The starting design was a 126-residue nanobody directed at a winged helix DNA-binding protein from Halobacteria.

Target sequence: MGKIEEDASFVVRSRHRVRVLNVLSERNAIPAGIKNETGQEYSRITEALSSLEERGLVRLLVDEDTKRGRLYGVTDRGEDVYEYLRENGMM

Starting nanobody: QVQLQESGGGLVQPGGSLRLSCAASGFTFSKSIMYWVRQAPEKGLEWVSTITSRRNEAYYKDSVKGRFTVSRDNAKNTLYLQMNSLKPEDAAQYYCAKDGGYGSSGNGFSSSNIYRGQGTQVTVSS

Modelled complex:
């Protein structure tokens, strides 16, 4: 199984990861913005962000000490995984 | 292989300006989130600026906002940092950086998880 297939499987094993990745593929967002768009509990969002970031699929775009908050965006790899999931009907 | 080469540093007086450049190769530059980070002798690696690939959105550390401008030229695979109104606090080795390696942990700004060049020195003295 190739690396992109492994990451796609990782993402779809959690509906929270799927929803977070979908939001960030459309626009950059802080956790509160993701909560507002998805209705997910904050703890699930932060867990999904942490796991997606550990996999290199999303990144914190600004230092966590900034006043704007913890703004996240999708990486090139995250976008490749997102497109793979869409093309293969997995999300 | 990812290669990043910074240039444009130098010695300036407080209030002066410098323009840093970062020549990139070995990856699809136009699809990469790019960062400027810096390191002063008594501090760890510090995030300065981010520019996204999808919408060219620019973000800045609060202390440099309004004085620094990040930009990119995708046709030339080059990242820039225009630094105006330089202060002694800005003196550091400046690095451009690309997303960290796949599968490694970190906060995106960890030196162990990012691709960066050799850096270029910025010195601000009266």
């Amino acid at each position: 199984m190739g690396k992109i297939e492994e990451d796609a499987s990782f993402v779809v094993r959690s509906r929270h990861r799927v929803r977070v990745l979908n939001v960030l593929s459309e626009r950059n967002a802080i956790p509160a913005g993701i909560k507002n768009e998805t209705g997910q509990e904050y703890s699930r969002i932060t867990e999904a962000l942490s796991s997606l970031e550990e996999r290199g699929l999303v990144r914190l775009l600004v230092d966590e000490d900034t006043k704007r908050g913890r703004l996240y965006g999708v990486t090139d790899r995250g976008e490749d995984v997102y497109e793979y999931l869409r093309e293969n009907g997995m999300m | 292989q990812v290669q990043l080469q910074e240039s444009g540093g130098g010695l300036v007086q407080p209030g002066g300006s410098l323009r840093l450049s970062c020549a990139a190769s070995g990856f699809t530059f136009s699809k990469s989130i790019m960062y400027w980070v810096r390191q002063a002798p008594e501090k760890g690696l510090e995030w300065v600026s981010t520019i996204t690939s999808r919408r060219n959105e620019a973000y800045y550390k609060d202390s440099v906002k309004g004085r620094f401008t990040v930009s990119r030229d995708n046709a030339k695979n080059t990242l820039y940092l225009q630094m105006n109104s330089l202060k002694p606090e800005d003196a550091a080795q400046y690095y451009c950086a690309k997303d960290g390696g796949y599968g490694s942990s970190g906060n995106g700004f960890s030196s162990s998880n990012i691709y960066r060049g050799q850096g270029t020195q910025v010195t601000v003295s009266s």

Every structure and binding outcome here was computed, and none rests on a measurement. Numbering is sequential along each chain and follows no antibody scheme.

The nanobody's I33, W47, T50 and Y59 lay against a target loop bearing L61 and V62. In CDR2, R54 formed a salt bridge with target E79, and E57 hydrogen-bonded to target N28. In CDR3, D99 rested on target T75, while Y102 reached target K3, D7 and R77. This design was the first reference.

## Mutant 1: N107Y

Predicted binding was essentially unchanged by N107Y in CDR3. The asparagine had no stable partner, whereas the tyrosine lay against target S50. The added contact brought no evident advantage, and the edit was not kept.

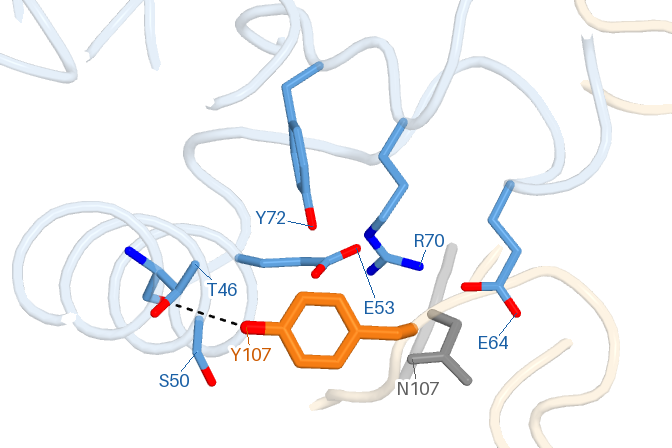
N107Y, with the old side chain gray, the new one orange, and target residues including S50, E53 and Y72 blue. Here and below, any dashes link polar atoms that lie close in one sampled model; a bond that most other predictions lack is treated as absent in the text.

## Mutant 2: D99E and S105N

Together, the CDR3 edits D99E and S105N improved predicted binding. The pose shifted, binder residue 99 traded target T75 for a salt bridge with target R59, and residue 105 moved from grazing target E54 to resting on target S50. The charge pair may have helped, but neither edit was tested alone. This mutant became the reference.

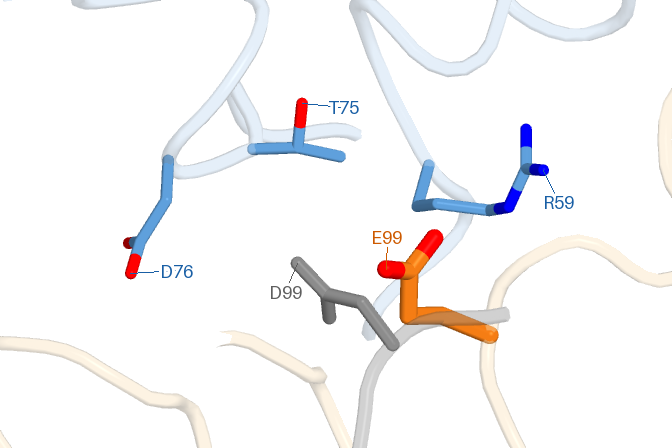
D99E beside target R59, T75 and D76.

## Mutant 3: G100Q and N105M

With G100Q and N105M, computed binding stayed about level. Binder residue 100 lost its faint contact with target R59. The methionine left target S50 to lie along E53 and R59, with its backbone hydrogen-bonded to E53. Gains and losses may have cancelled, and the reference stood.

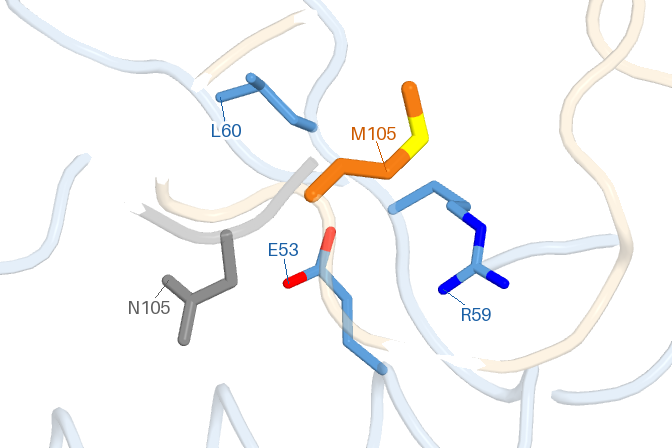
N105M near target E53, R59 and L60, with the old binder overlaid on the new pose.

## Mutant 4: Y35N and E57R

The pair Y35N and E57R was predicted to impair binding severely and was dropped. In the reference, binder Y35 hydrogen-bonded to the backbone of target L60, and binder E57 lightly touched target N28. The mutant could not be placed reliably, so its contacts offer no explanation.

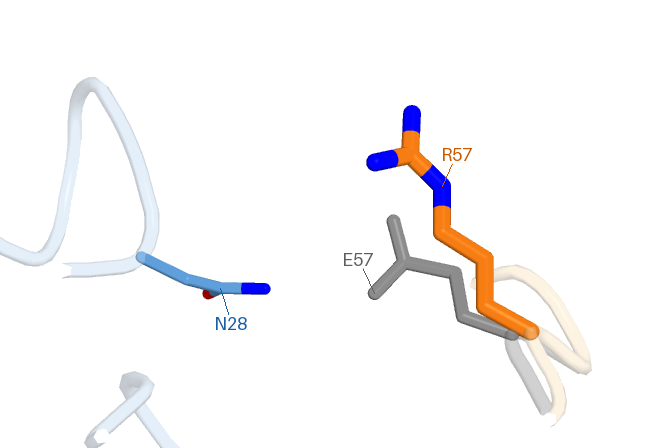
E57R near target N28, with the mutant overlaid on the reference pose.

## Mutant 5: S53G and E99D

Computed binding went up with S53G and E99D, and both were carried forward. The restored aspartate kept the salt bridge to target R59, so that pairing did not require glutamate's length. Glycine gave up the serine's hydrogen bond to target D76, but neighboring binder R54 gained backbone-mediated bonds to that residue. Removing the side chain may have let CDR2 settle more closely.

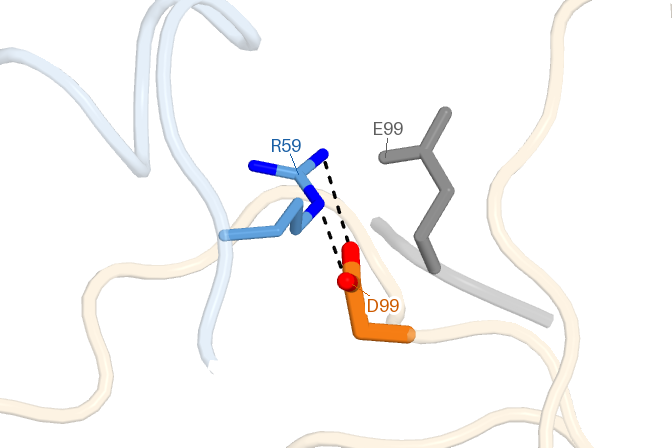
E99D beside target R59, with the old binder overlaid on the new pose.

## Mutant 6: I33L and Y35E

Combining I33L and Y35E in CDR1 greatly reduced predicted binding, and neither was kept. Binder I33 had rested on target R59 and L61, and binder Y35 had bonded to the target's L60 backbone. No dependable pose emerged. A carboxylate may be a poor substitute for tyrosine here, although the two effects could not be separated.

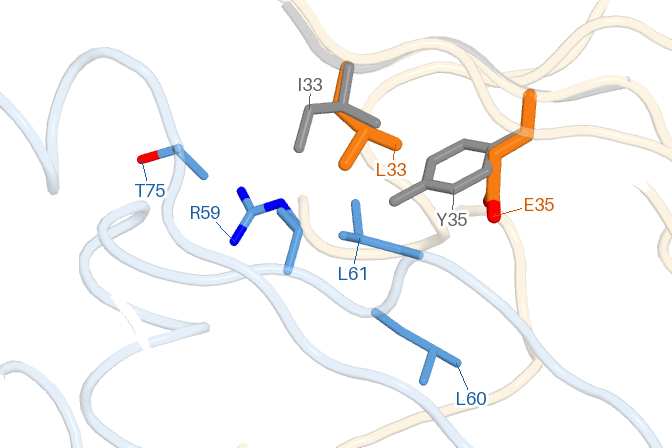
I33L and Y35E overlaid on the reference pose, near target R59, L60, L61 and T75.

## Mutant 7: R54Y and D99E

The mutant carrying R54Y and D99E was far inferior by the score and was set aside. Binder R54 had engaged an acidic patch of target D76, E79 and D80, where tyrosine found no lasting contact. Since binder E99 preserved the bridge to target R59, losing the arginine is the likelier cause.

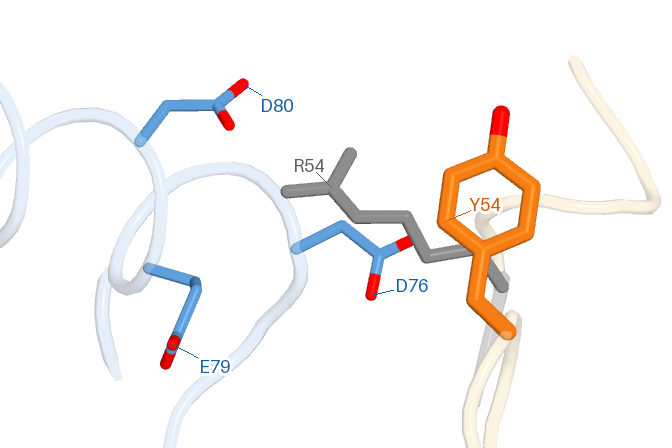
R54Y with target D76, E79 and D80.

## Mutant 8: I33L and S104I

Predicted binding was reduced by I33L with S104I, leaving the reference in place. Leucine retained the isoleucine's partners and added target T75. Binder I104 leaned on target R59 but lost the serine's hydrogen bonds to target E53 and Y72, while binder R54 let go of target D76. Extra packing apparently did not repay these polar losses.

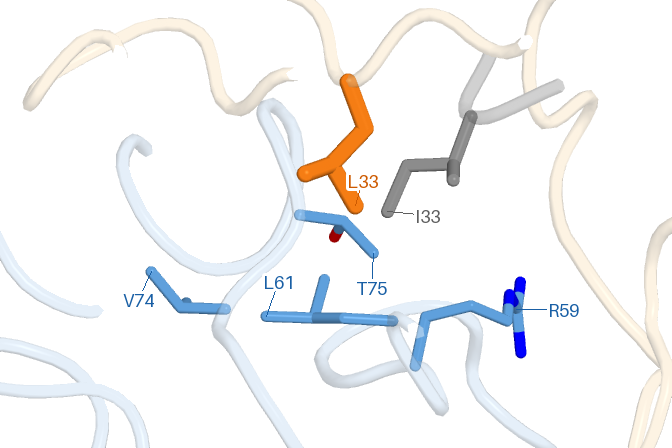
I33L among target R59, L61, V74 and T75.

## Mutant 9: I33T

On its own, I33T was computed to be unfavorable and was not retained. Isoleucine had packed against target R59 and L61, whereas threonine only brushed target L61 and D76 in a different pose. The smaller, more polar side chain probably covered this surface less well.

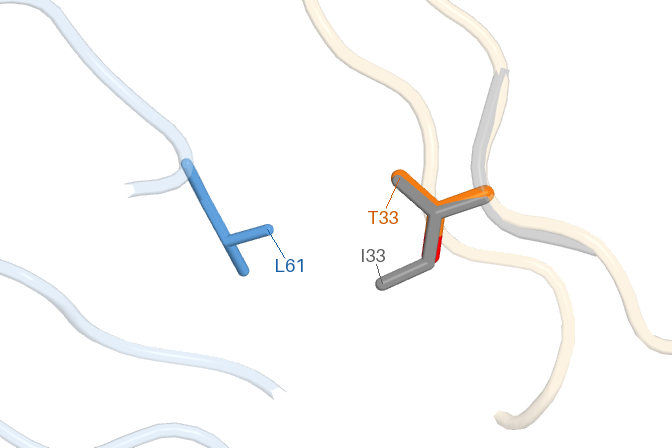
I33T beside target L61, with the old binder overlaid on the new pose.

## Mutant 10: R54Y and G101K

Computed binding went down sharply with R54Y and G101K, so the reference stood. Tyrosine touched target E79 but replaced none of the arginine's salt bridges or hydrogen bonds. Lysine merely grazed target E53. The result again suggested that the acidic patch favors a cation, though the lysine may have contributed.

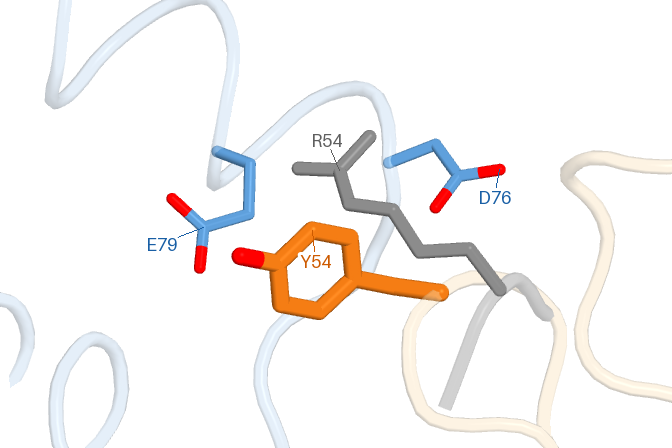
R54Y near target D76 and E79, with the old binder overlaid on the new pose.

## Mutant 11: G53S and S104T

G53S with S104T was predicted to impair binding and was discarded. Binder S53 regained its hydrogen bond to target D76, while binder R54 lost its own bonds there. Despite retaining a hydroxyl, binder T104 did not reproduce the bonds to target E53 and Y72. Either loss could explain the decline.

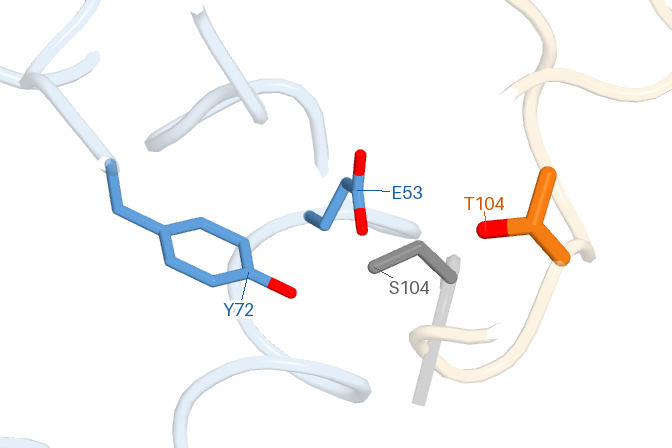
S104T beside target E53 and Y72.

## Mutant 12: R55L and S104N

R55L and S104N together caused a large fall in predicted binding, and neither was kept. Binder residue 55 exchanged a salt bridge with target E79 for packing against target R27. The asparagine only skimmed target E53 and E54, without the serine's hydrogen bonds. Polar contacts thus suffered in both CDR2 and CDR3.

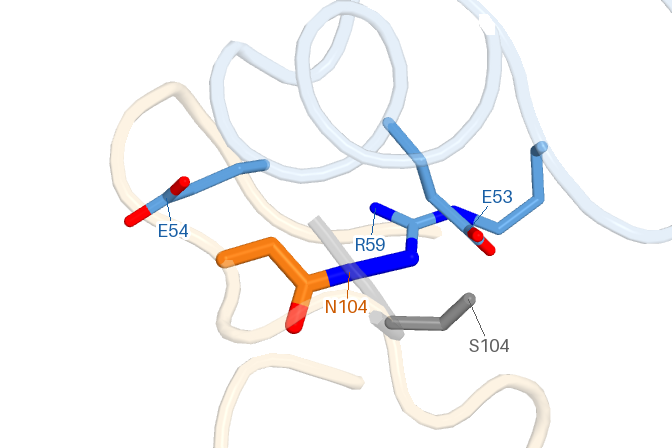
S104N near target E53, E54 and R59, with the old binder overlaid on the new pose.

## Mutant 13: S32Y

S32Y in CDR1 improved predicted binding and entered the reference. Neither the serine nor the tyrosine made a persistent contact with the target, so the contacts do not explain the gain.

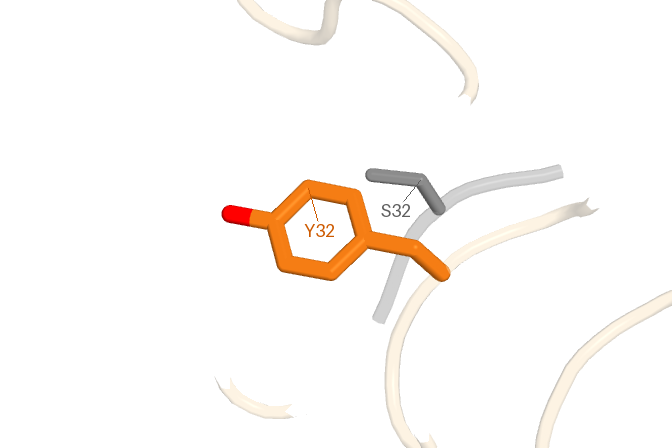
S32Y, with no target residue near enough to be drawn.

## Mutant 14: G53A and G103P

The combination of G53A and G103P was computed to be highly unfavorable and was dropped. Binder G103 had shared a backbone-to-backbone hydrogen bond with target E54. Proline, which restricts the backbone and has no amide hydrogen, instead packed against target S50, E53 and E54 in a shifted pose. Binder R54 also lost its backbone bond to target D76, so both edits may have mattered.

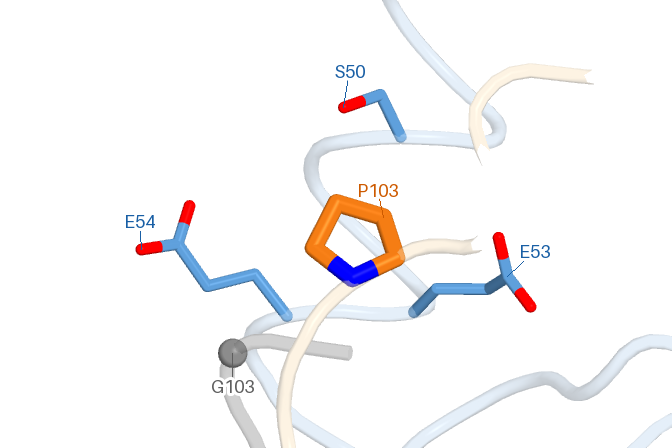
G103P near target S50, E53 and E54, with the old binder overlaid on the new pose.

## Mutant 15: G53T

G53T alone was inferior by the score, so glycine stayed. Both residues made only glancing contact with target D76, yet binder R54 again lost its backbone bond there, and new salt bridges elsewhere did not compensate. The same loss had accompanied serine and alanine, suggesting that this turn favors glycine's small size or flexibility.

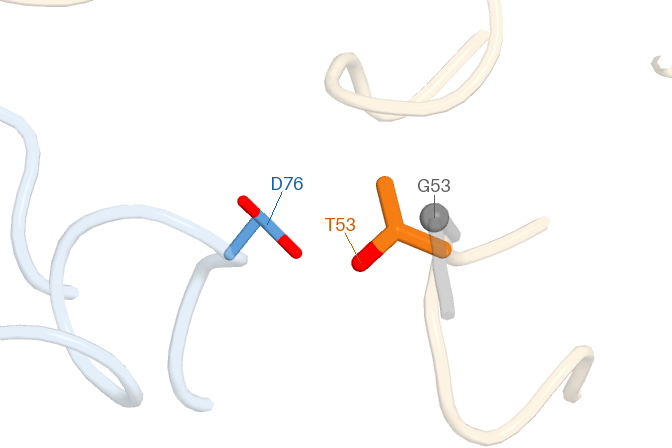
G53T beside target D76.

## Mutant 16: E57R

Predicted binding was greatly reduced by E57R, which was not kept. The glutamate had hydrogen-bonded to target N28, and the mutant yielded no reliable pose. A longer, oppositely charged side chain may fit this site poorly. This edit could have sufficed for the decline in mutant 4.

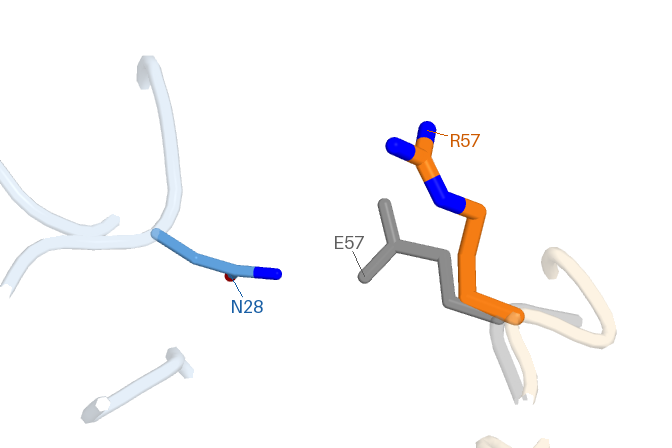
E57R overlaid on the reference pose beside target N28.

## Mutant 17: T50L and R55Y

With T50L and R55Y, computed binding went down steeply, and the reference stood. Binder T50 had packed against target L61 and bonded to its backbone, while binder R55 had engaged target E79 and the backbone of target S25. The edits removed a small polar side chain and a positive charge, but without a trustworthy pose the cause remained uncertain.

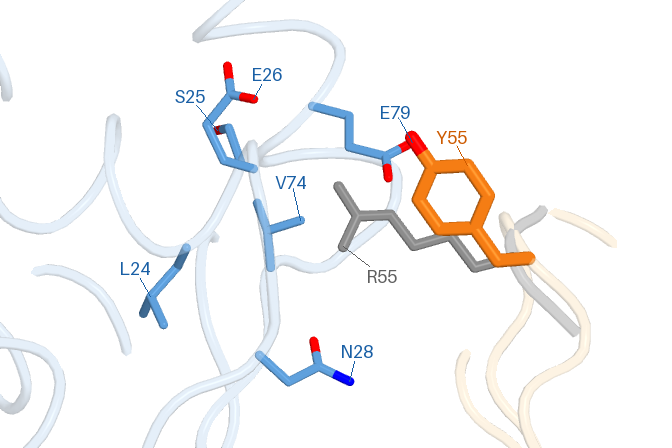
R55Y overlaid on the reference pose, near target residues including S25, N28 and E79.

## The resulting design

The best design was mutant 13, which differed from the start by S32Y, S53G and S105N. Its predicted binding was far better than the starting design's, and its interface was modelled with confidence.

Final nanobody: QVQLQESGGGLVQPGGSLRLSCAASGFTFSKYIMYWVRQAPEKGLEWVSTITGRRNEAYYKDSVKGRFTVSRDNAKNTLYLQMNSLKPEDAAQYYCAKDGGYGSNGNGFSSSNIYRGQGTQVTVSS

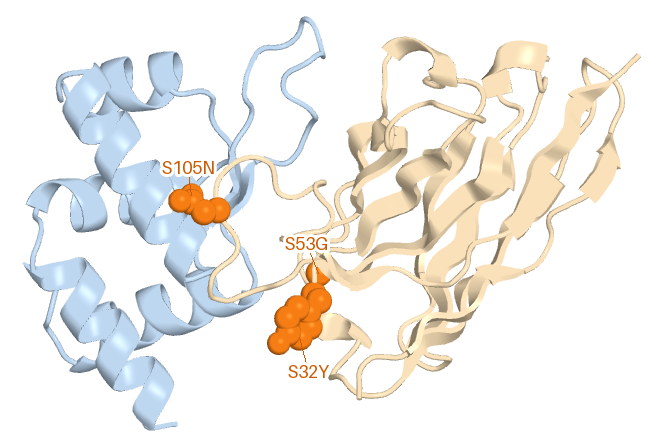
The final complex, with the target pale blue, the binder pale orange and side chains that differ from the start as orange spheres.

The predictions favor a binder that matches the target's charges locally. Arginines at binder positions 54 and 55 face the acidic patch of target D76, E79 and D80, while aspartate or glutamate at binder 99 pairs with target R59. Binder I33, W47, Y59 and F109 supply hydrophobic packing along target R59 to D63, and binder T50 and E57 supply hydrogen bonds to target L61 and N28. Glycine is favored at binder 53, as is tyrosine at 32, though the latter has no evident partner. Support for keeping binder Y35, T50, R54, R55, G103 and S104 comes from paired edits and is less specific.

The predictions disfavor arginine at binder 57, threonine at 33 and added bulk at 53. They also argue against stiffening CDR3 with proline at 103, or trading the salt bridges of CDR2 and the hydrogen bonds of CDR3 for packing alone.